Student: The target is a putative chitinase from the Bacteroidota/Chlorobiota group.

Target sequence: MITKEILKSICPRTRLITVAQYVSSLNLFMANFEISTPLRIRHFIAQLAHESGSFQYVREIASGNAYEGRKDLGNVNAGDGVKFKGRGLIQITGRANYEKCSLALFGDRRLLDNPELLELPDNAVKSAAWFWQSHGLNALADKDDIRAITKRINGGYNGLVDRMAFYDIAKTSI

Starting minibinder: MITFREFRDQLVELIEEARRNGGRVSPDVRARAERLARSYPRQEPGRSPAFGYNALDELLAAA

A model of the two together, with the target as the first chain:
């Protein structure tokens, strides 16, 4: 079980009230998606902290224009890049991923109609836990392989040093 | 070279300054954004986090 004090220690520059809003959802969905060992939890929280700007952002600050026309994201309709920009604690991005996420979380395509639903705390956490499990990240966490985890989340190694810094702090509390 | 968190914090500040200026990017904000881009060079391809090179690119394009 993680606490708001644990999240605050990992993200000391984030307001306590901001990290606290995710605690119940994190504990619930980490259990549900088998993110249940200290090693798995440390890696999960570290990656979320990096992707969300220390739990401060659940919507990409950029417009999403960079994603227009991206076939690899399924952004085949005009406006899809903007509409399906990164959301949630792990930044679900692109029409194809929004559809998969919507079906997994809700059994319907509501996220295609209302992508902003991913910004709600429960959905921001659940989509992250779903993404983690569905991409085999528990297995990589069991190997303590932060580089492989980063590659699978980012597609490259952007922010690896920052992710490692969060992970090092998480080891002191989890 | 600055840390990723220093990059993030400076980028957010620049975006907030532009927002306070009616969405316009002043010459001062543009110059600081250009220095920021040089202080934390773009790494290998990969998606940005919530605040990353996409946001910096948009800020520079609006200047």
């Amino acid at each position: 079980m993680i606490t708001k004090e644990i999240l605050k220690s990992i993200c000391p520059r984030t307001r306590l009230i901001t990290v606290a809003q995710y605690v119940s959802s994190l504990n619930l969905f980490m259990a549900n998606f088998e993110i249940s060992t200290p090693l798995r939890i440390r890696h999960f929280i570290a990656q979320l902290a990096h992707e969300s700007g220390s739990f401060q952002y659940v919507r990409e600050i950029a417009s999403g224009n960079a994603y227009e026309g991206r076939k690899d994201l399924g952004n085949v309709n005009a406006g899809d890049g903007v509409k399906f920009k990164g959301r949630g604690l792990i930044q679900i991005t692109g029409r194809a991923n929004y559809e998969k996420c919507s079906l997994a979380l809700f059994g319907d395509r509501r996220l295609l109609d209302n992508p902003e639903l991913l910004e709600l705390p429960d959905n921001a956490v659940k989509s992250a836990a779903w993404f983690w499990q569905s991409h085999g990240l528990n297995a990589l966490a069991d190997k303590d392989d932060i580089r492989a985890i980063t590659k699978r989340i980012n597609g490259g190694y952007n922010g690896l040093v920052d992710r490692m810094a969060f992970y090092d702090i998480a080891k002191t509390s989890i | 070279m600055i840390t990723f968190r220093e990059f993030r914090d400076q980028l957010v500040e620049l975006i907030e300054e532009a927002r306070r200026n009616g969405g316009r990017v002043s010459p001062d904000v543009r110059a600081r954004a250009e220095r920021l881009a040089r202080s934390y060079p773009r790494q290998e391809p990969g998606r940005s986090p919530a605040f990353g090179y996409n946001a910096l690119d948009e800020l520079l394009a609006a200047a």

Tutor: All the structures and changes in binding discussed here are computed predictions, not measurements.

Student: The first candidate makes R8L, Q43E and F51M in the binder. R8, on helix 1, touches target G53 and hydrogen-bonds to S54, close to target R13. In the binder's loop, Q43 grazes target Y157, N158 and G159, while F51 rests on target G53, Y57 and I61. What happens?

Tutor: It is predicted to bind better and becomes the current lead. L8 packs against target Y57 and I61, M51 meets target E60 and Q91, and E43 stays peripheral. Trading repulsion between arginines for hydrophobic contact may help, though no single mutation can take the credit.

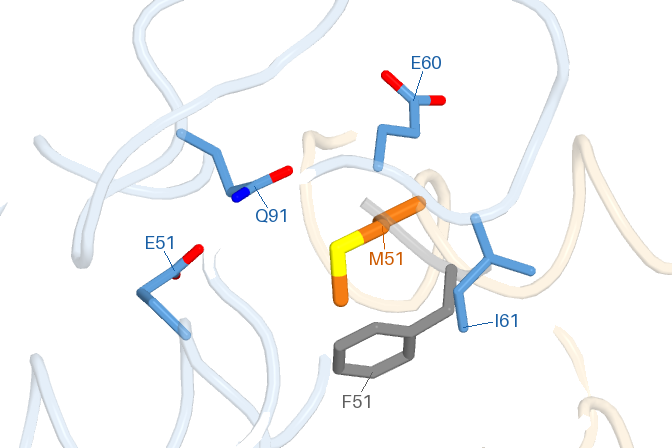
F51M near target E51, E60, I61 and Q91, with the old binder overlaid on the new pose, the old side chain gray, the new one orange and target residues blue. Each close-up shows one of several predicted models, with close polar atoms joined by dashes; some don't hold up in repeat predictions, and the text doesn't count them.

Student: What about F4L, where the helix 1 phenylalanine lies against target H50?

Tutor: Predicted affinity is about the same, so the current lead stays. Leucine also reaches H50, suggesting that this contact does not require an aromatic ring.

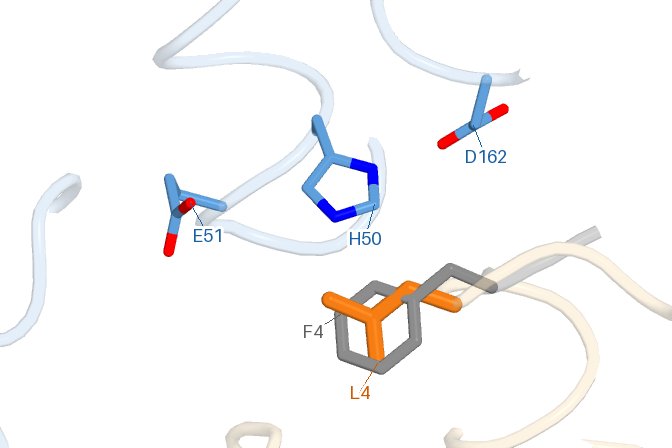
F4L beside target H50, E51 and D162.

Student: Next come L8D and A50L. L8 sits on target Y57 and I61, while the binder's loop residue A50 has no steady partner in the current lead.

Tutor: The modelled interaction gets much weaker, and the pair is dropped. D8 makes no lasting contact, although L50 reaches target H50 and N158. A short, charged aspartate probably suits the hydrophobic patch poorly, but the added bulk at position 50 could also contribute.

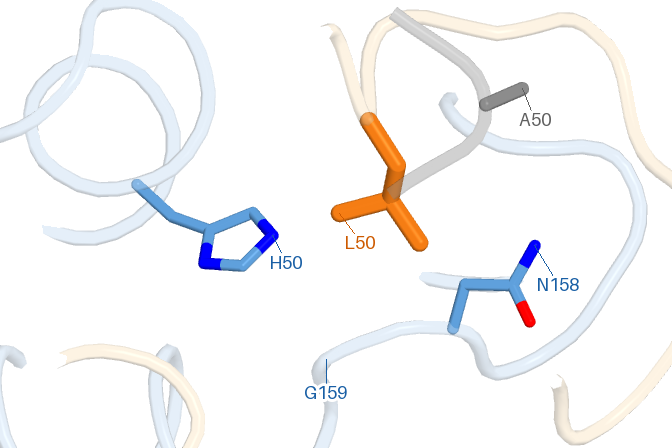
A50L with target H50, N158 and G159.

Student: How does S48I fare? This loop serine hydrogen-bonds through its backbone to target N158.

Tutor: Predicted affinity is higher, and S48I joins the current lead. Isoleucine nestles against target Y67, L73 and T93, and the backbone of binder R47 gains a hydrogen bond to target R70. The branched hydrocarbon likely covers a largely nonpolar surface that serine cannot.

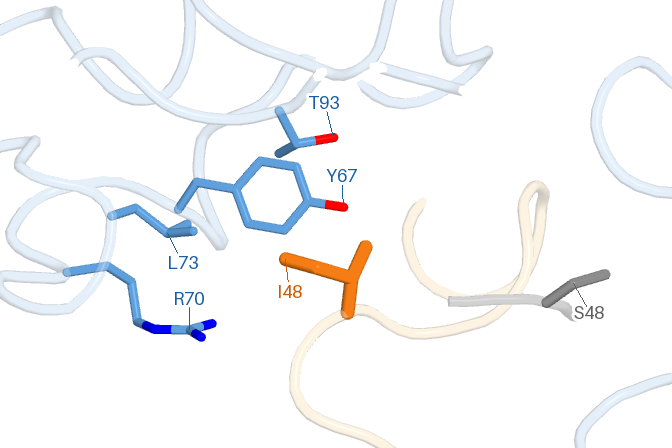
S48I among target Y67, R70, L73 and T93, with the old binder overlaid on the new pose.

Student: Its neighbor P49 only brushes target Y67. What does P49L do?

Tutor: That candidate is predicted to bind far worse and is set aside. It cannot be placed reliably on the target, so its contacts are unknown. Proline restricts the backbone and may hold the loop in a useful shape despite touching so little.

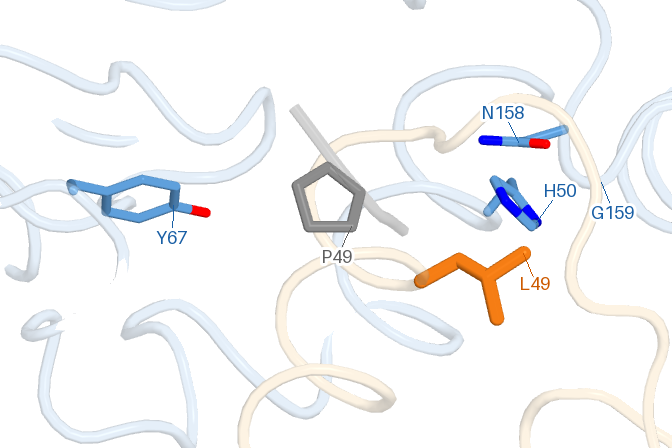
P49L overlaid on the earlier design's pose, near target H50, Y67, N158 and G159.

Student: On helix 3, E58 lies against target A62 and S63, hydrogen-bonding to both the side chain and backbone of S63. What about E58R?

Tutor: Predicted affinity is much lower, so E58 stays. No dependable bound arrangement emerges. Arginine is longer, oppositely charged and donates hydrogen bonds where glutamate accepts them, any of which might be a poor match here.

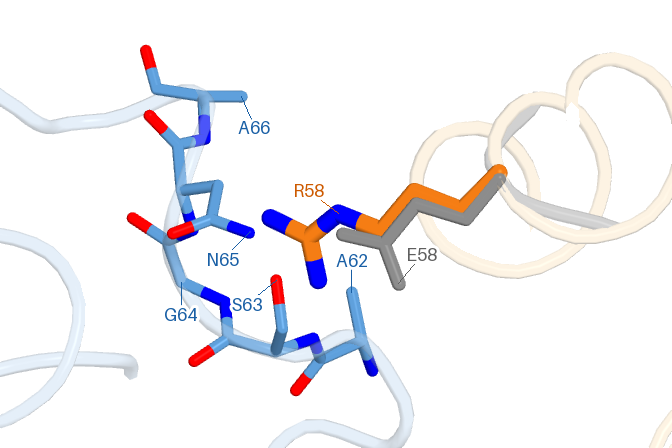
E58R superimposed on the earlier design's pose, alongside target residues A62 through A66.

Student: Back in the loop, G46 makes only glancing contact with target N154 and N158. How does G46V compare?

Tutor: The modelled interaction gets stronger, making this the current lead. Valine presses against target N154 and G155, and elsewhere binder E6 gains a salt bridge to target R13. The new side chain plausibly fills space that glycine leaves empty, and it may also steady the loop.

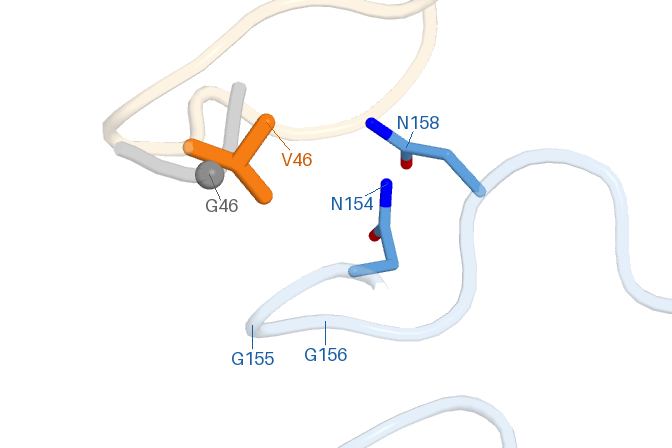
G46V beside target N154, G155, G156 and N158.

Student: Take E44S with A55S. Loop residue E44 touches target G156 and hydrogen-bonds with the Y157 backbone and with N158. A55, on helix 3, sits against target I61 and A62.

Tutor: Together they are predicted to bind far worse, and neither is kept. The pose is too uncertain to describe. Serine may be too short to replace the glutamate, or too polar to replace the alanine, but the effects cannot be separated.

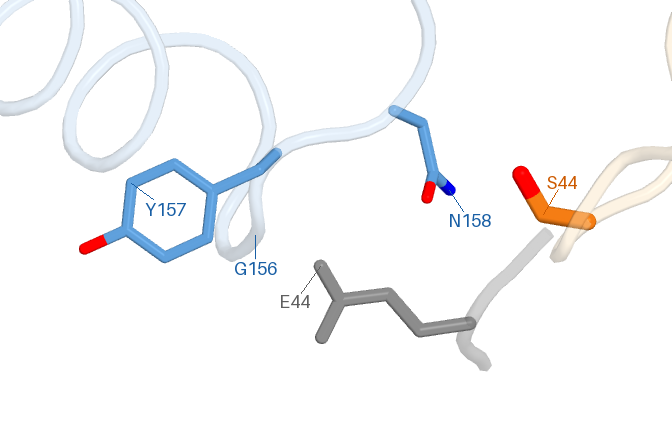
E44S placed on the earlier design's pose, near target G156, Y157 and N158.

Student: What about E6V, I48M and M51Q? In the current lead, E6 on helix 1 pairs with target R13, I48 covers target Y67, L73 and T93, and M51 contacts target Y57, I61 and Q91.

Tutor: Predicted affinity is far lower, and the current lead stands. V6 still touches target R13 but cannot form a salt bridge. M48 retains only target T93, while Q51 leaves the hydrophobic residues, touching target E60 and hydrogen-bonding to Q91. That new bond apparently cannot offset the combined losses.

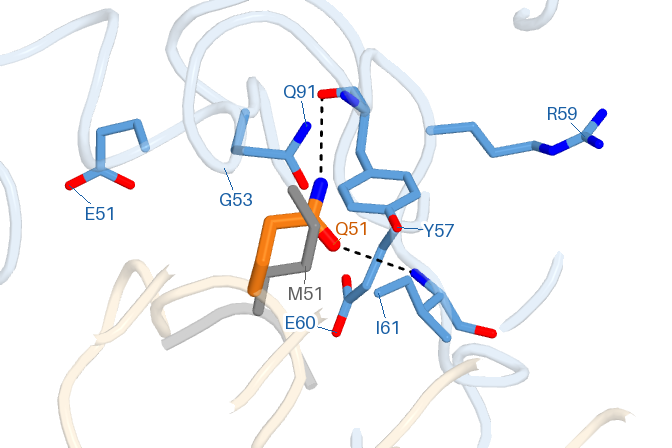
M51Q surrounded by target residues including Y57, E60, I61 and Q91.

Student: R35, on helix 2, has no persistent contact with the target. Does R35E change anything?

Tutor: The modelled interaction is essentially unchanged, and the mutation is not carried forward. Glutamate finds no partner either, so the site is probably too remote for its charge to matter.

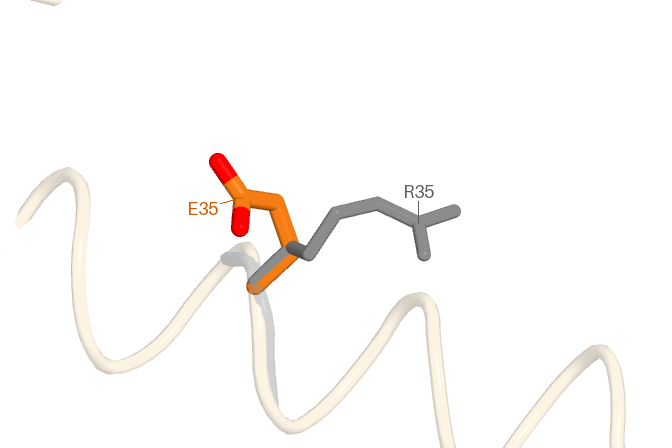
R35E, with no target residue close enough to be drawn.

Student: And E58Q, at the glutamate that touches target A62 and hydrogen-bonds to S63?

Tutor: It is predicted to bind about as well, leaving the current lead in place. Q58 only skims those residues, while binder N54 gains contact with target A66. The negative charge and the S63 hydrogen bonds thus look dispensable, which suggests that arginine's trouble is its size or positive charge.

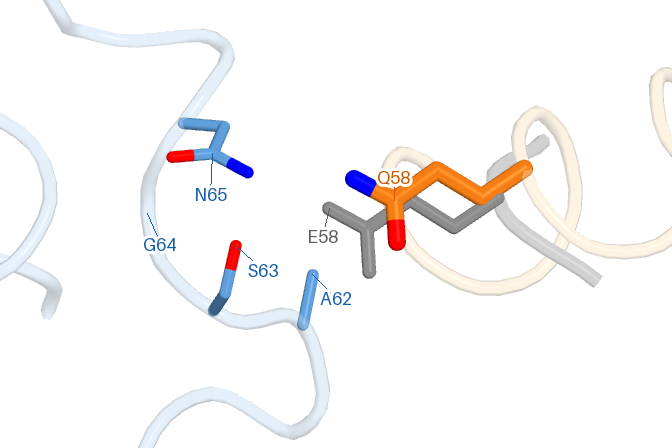
E58Q next to target A62, S63, G64 and N65.

Student: Another candidate pairs E43T with N54Y. E43 now touches target N158 and hydrogen-bonds to the G159 backbone. N54, on helix 3, hydrogen-bonds to target E60 and Y67.

Tutor: The modelled interaction becomes far weaker, so both are discarded. T43 keeps only the contact with target N158, and Y54 leans on target A66 and Y67 without asparagine's hydrogen bonds. Binder R5 also loses its hold on target T14 and G53. The missing polar contacts are a plausible cause, though either mutation could be responsible.

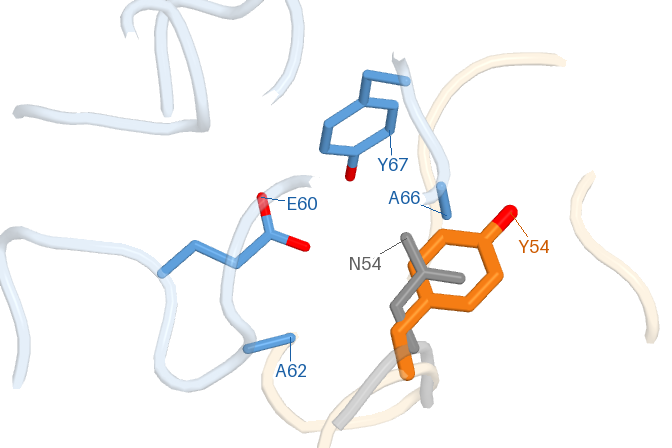
N54Y with target E60, A62, A66 and Y67.

Student: How about R5L, E44H and I48T? R5, on helix 1, lies against target R13 and hydrogen-bonds to T14, Q56 and the G53 backbone. E44 engages target G156 through N158, and I48 rests on target Y67, L73 and T93.

Tutor: This combination is predicted to bind much worse and is not adopted. L5 touches only target Q56, H44 has no stable partner, and T48 reaches only target T93. Leucine cannot reproduce arginine's hydrogen bonds, and threonine offers less nonpolar surface than isoleucine, so several losses may add up.

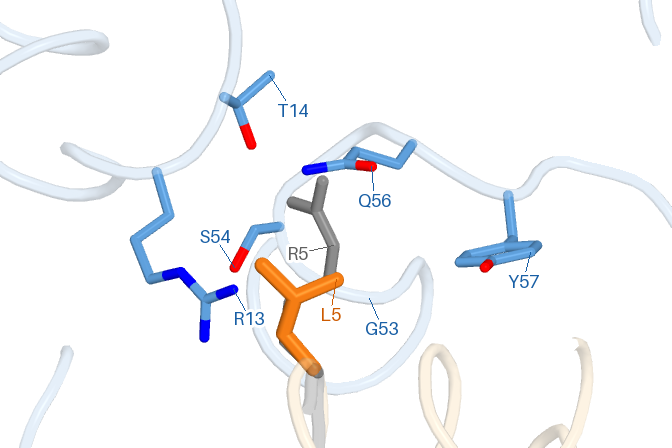
R5L near target R13, T14, G53, S54, Q56 and Y57.

Student: Suppose I48T comes with N54F and E58Q. I48 has those same partners, N54 bonds to target E60 and Y67, and E58 bonds to target S63.

Tutor: Predicted affinity is much lower, and the current lead is retained. T48 again holds only target T93, F54 lies on target A66 and Y67 without hydrogen bonding, and Q58 makes only faint contact. Since E58Q alone changes little, suspicion falls on positions 48 and 54.

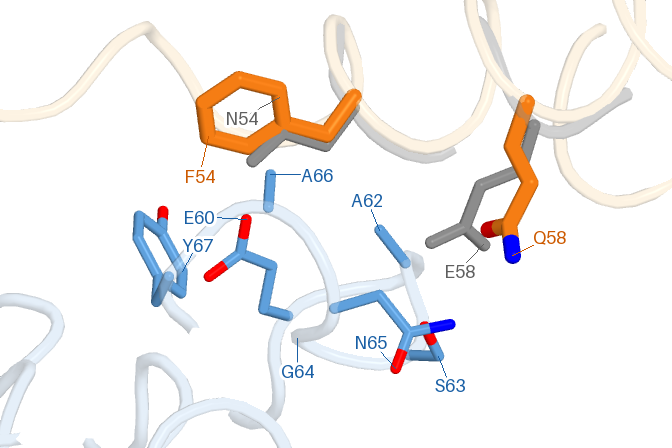
N54F and E58Q beside target residues including E60, S63, A66 and Y67.

Student: What does E43K do by itself, given the glutamate's contact with target N158 and its bond to the G159 backbone?

Tutor: Predicted affinity hardly moves, so E43 remains. Lysine just brushes target N158, and the hydrogen bond disappears. Tolerance of a charge reversal suggests that this position contributes little, and points tentatively to N54Y in the earlier pairing with E43T.

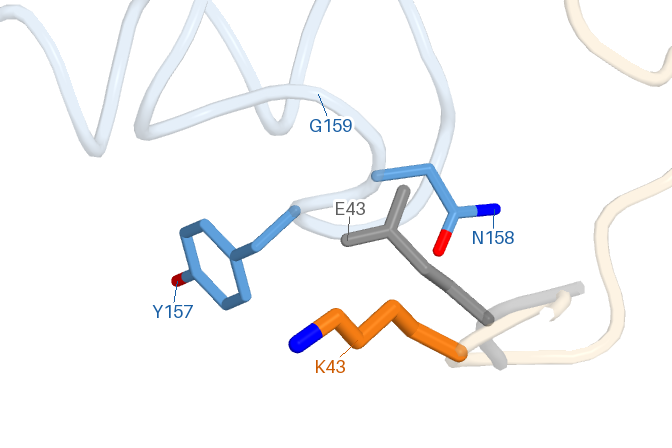
E43K alongside target Y157, N158 and G159.

Student: L8R and M51F restore starting residues. In the current lead, L8 contacts target Y57, and M51 contacts target Y57, I61 and Q91. What follows?

Tutor: The modelled interaction gets much weaker, so L8 and M51 stay. R8 regains its bond to target S54 but again sits near the positive R13, while F51 keeps target Y57 and I61 but misses Q91. Binder R5 also switches from target T14 and G53 to D162 and F166. The pair appears to matter, although the share of each is unresolved.

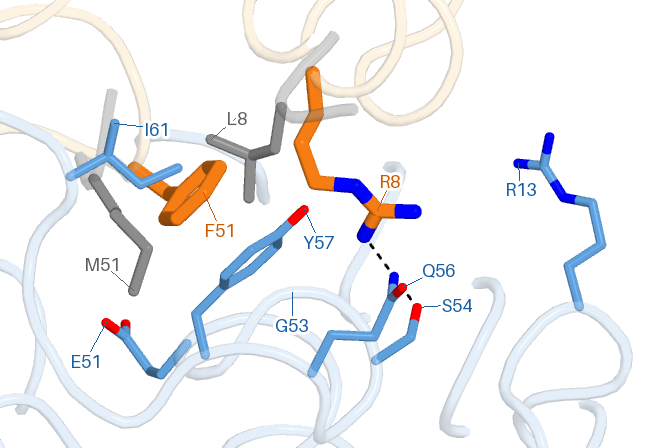
M51F and L8R among target residues including R13, G53, S54, Y57 and I61.

Student: What about F4H with Q10R, both on helix 1? F4 rests against target H50, and Q10 has no regular partner on the target.

Tutor: This candidate is predicted to bind better and becomes the current lead. H4 keeps the packing against target H50 and adds a hydrogen bond to its backbone, while R10 makes no steady contact. Binder N54 loses its bond to target E60. Histidine's ability to both pack and hydrogen-bond is a reasonable explanation, but a contribution from Q10R cannot be excluded.

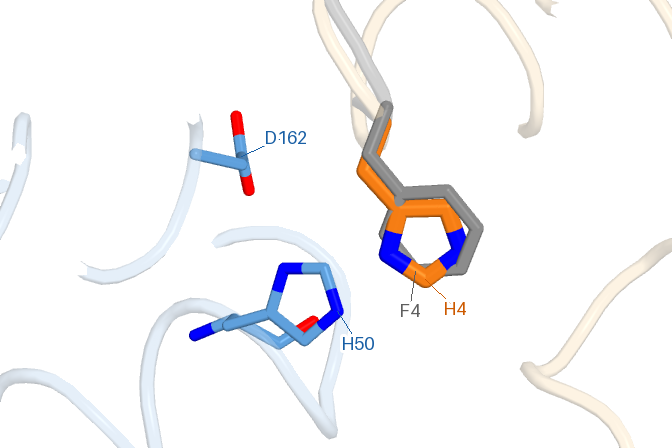
F4H beside target H50 and D162.

Student: Which design is best overall?

Tutor: That one, carrying F4H, R8L, Q10R, Q43E, G46V, S48I and F51M. It is predicted to bind far better than the starting design, and its interface is modelled with confidence.

Final sequence: MITHREFLDRLVELIEEARRNGGRVSPDVRARAERLARSYPREEPVRIPAMGYNALDELLAAA

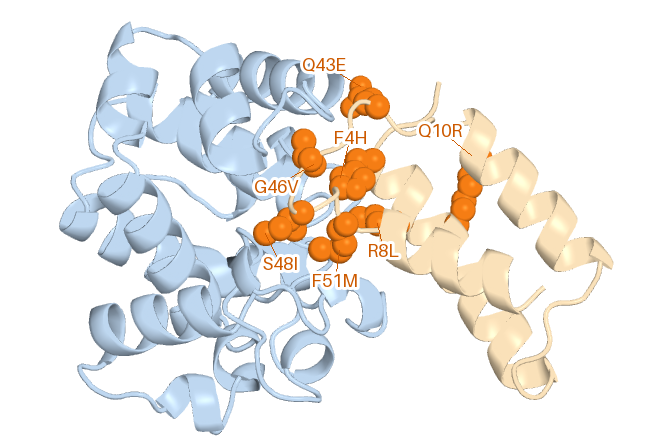
The whole final complex, with the target pale blue, the binder pale orange and side chains that differ from the start as orange spheres.

Student: So what does this target want from a binder?

Tutor: The predictions favor hydrophobic packing bordered by polar contacts. The clearest evidence, from single mutations, is in the binder's loop: isoleucine at 48 against target Y67, L73 and T93, valine at 46 against target N154 and G155, and proline at 49, probably for shape. Target Y57 and I61 form another patch, covered by binder L8, V12 and M51, with A55 also against I61.

Around these patches, the favored design pairs binder E6 and D9 with target R13. It also has hydrogen bonds from H4 to the target H50 backbone, from R5 to target T14, G53 and Q56, from E44 to target Y157 and N158, and from N54 to target Y67. Support for these comes from modelled contacts and combined mutations, so each is less certain. Binder positions 35 and 43 tolerate charge reversal, 4 accepts leucine, and 58 accepts glutamine.

The predictions argue against leucine at binder position 49 and arginine at 58. More tentatively, they disfavor a charge at 8, threonine or methionine at 48, and an aromatic ring at 54.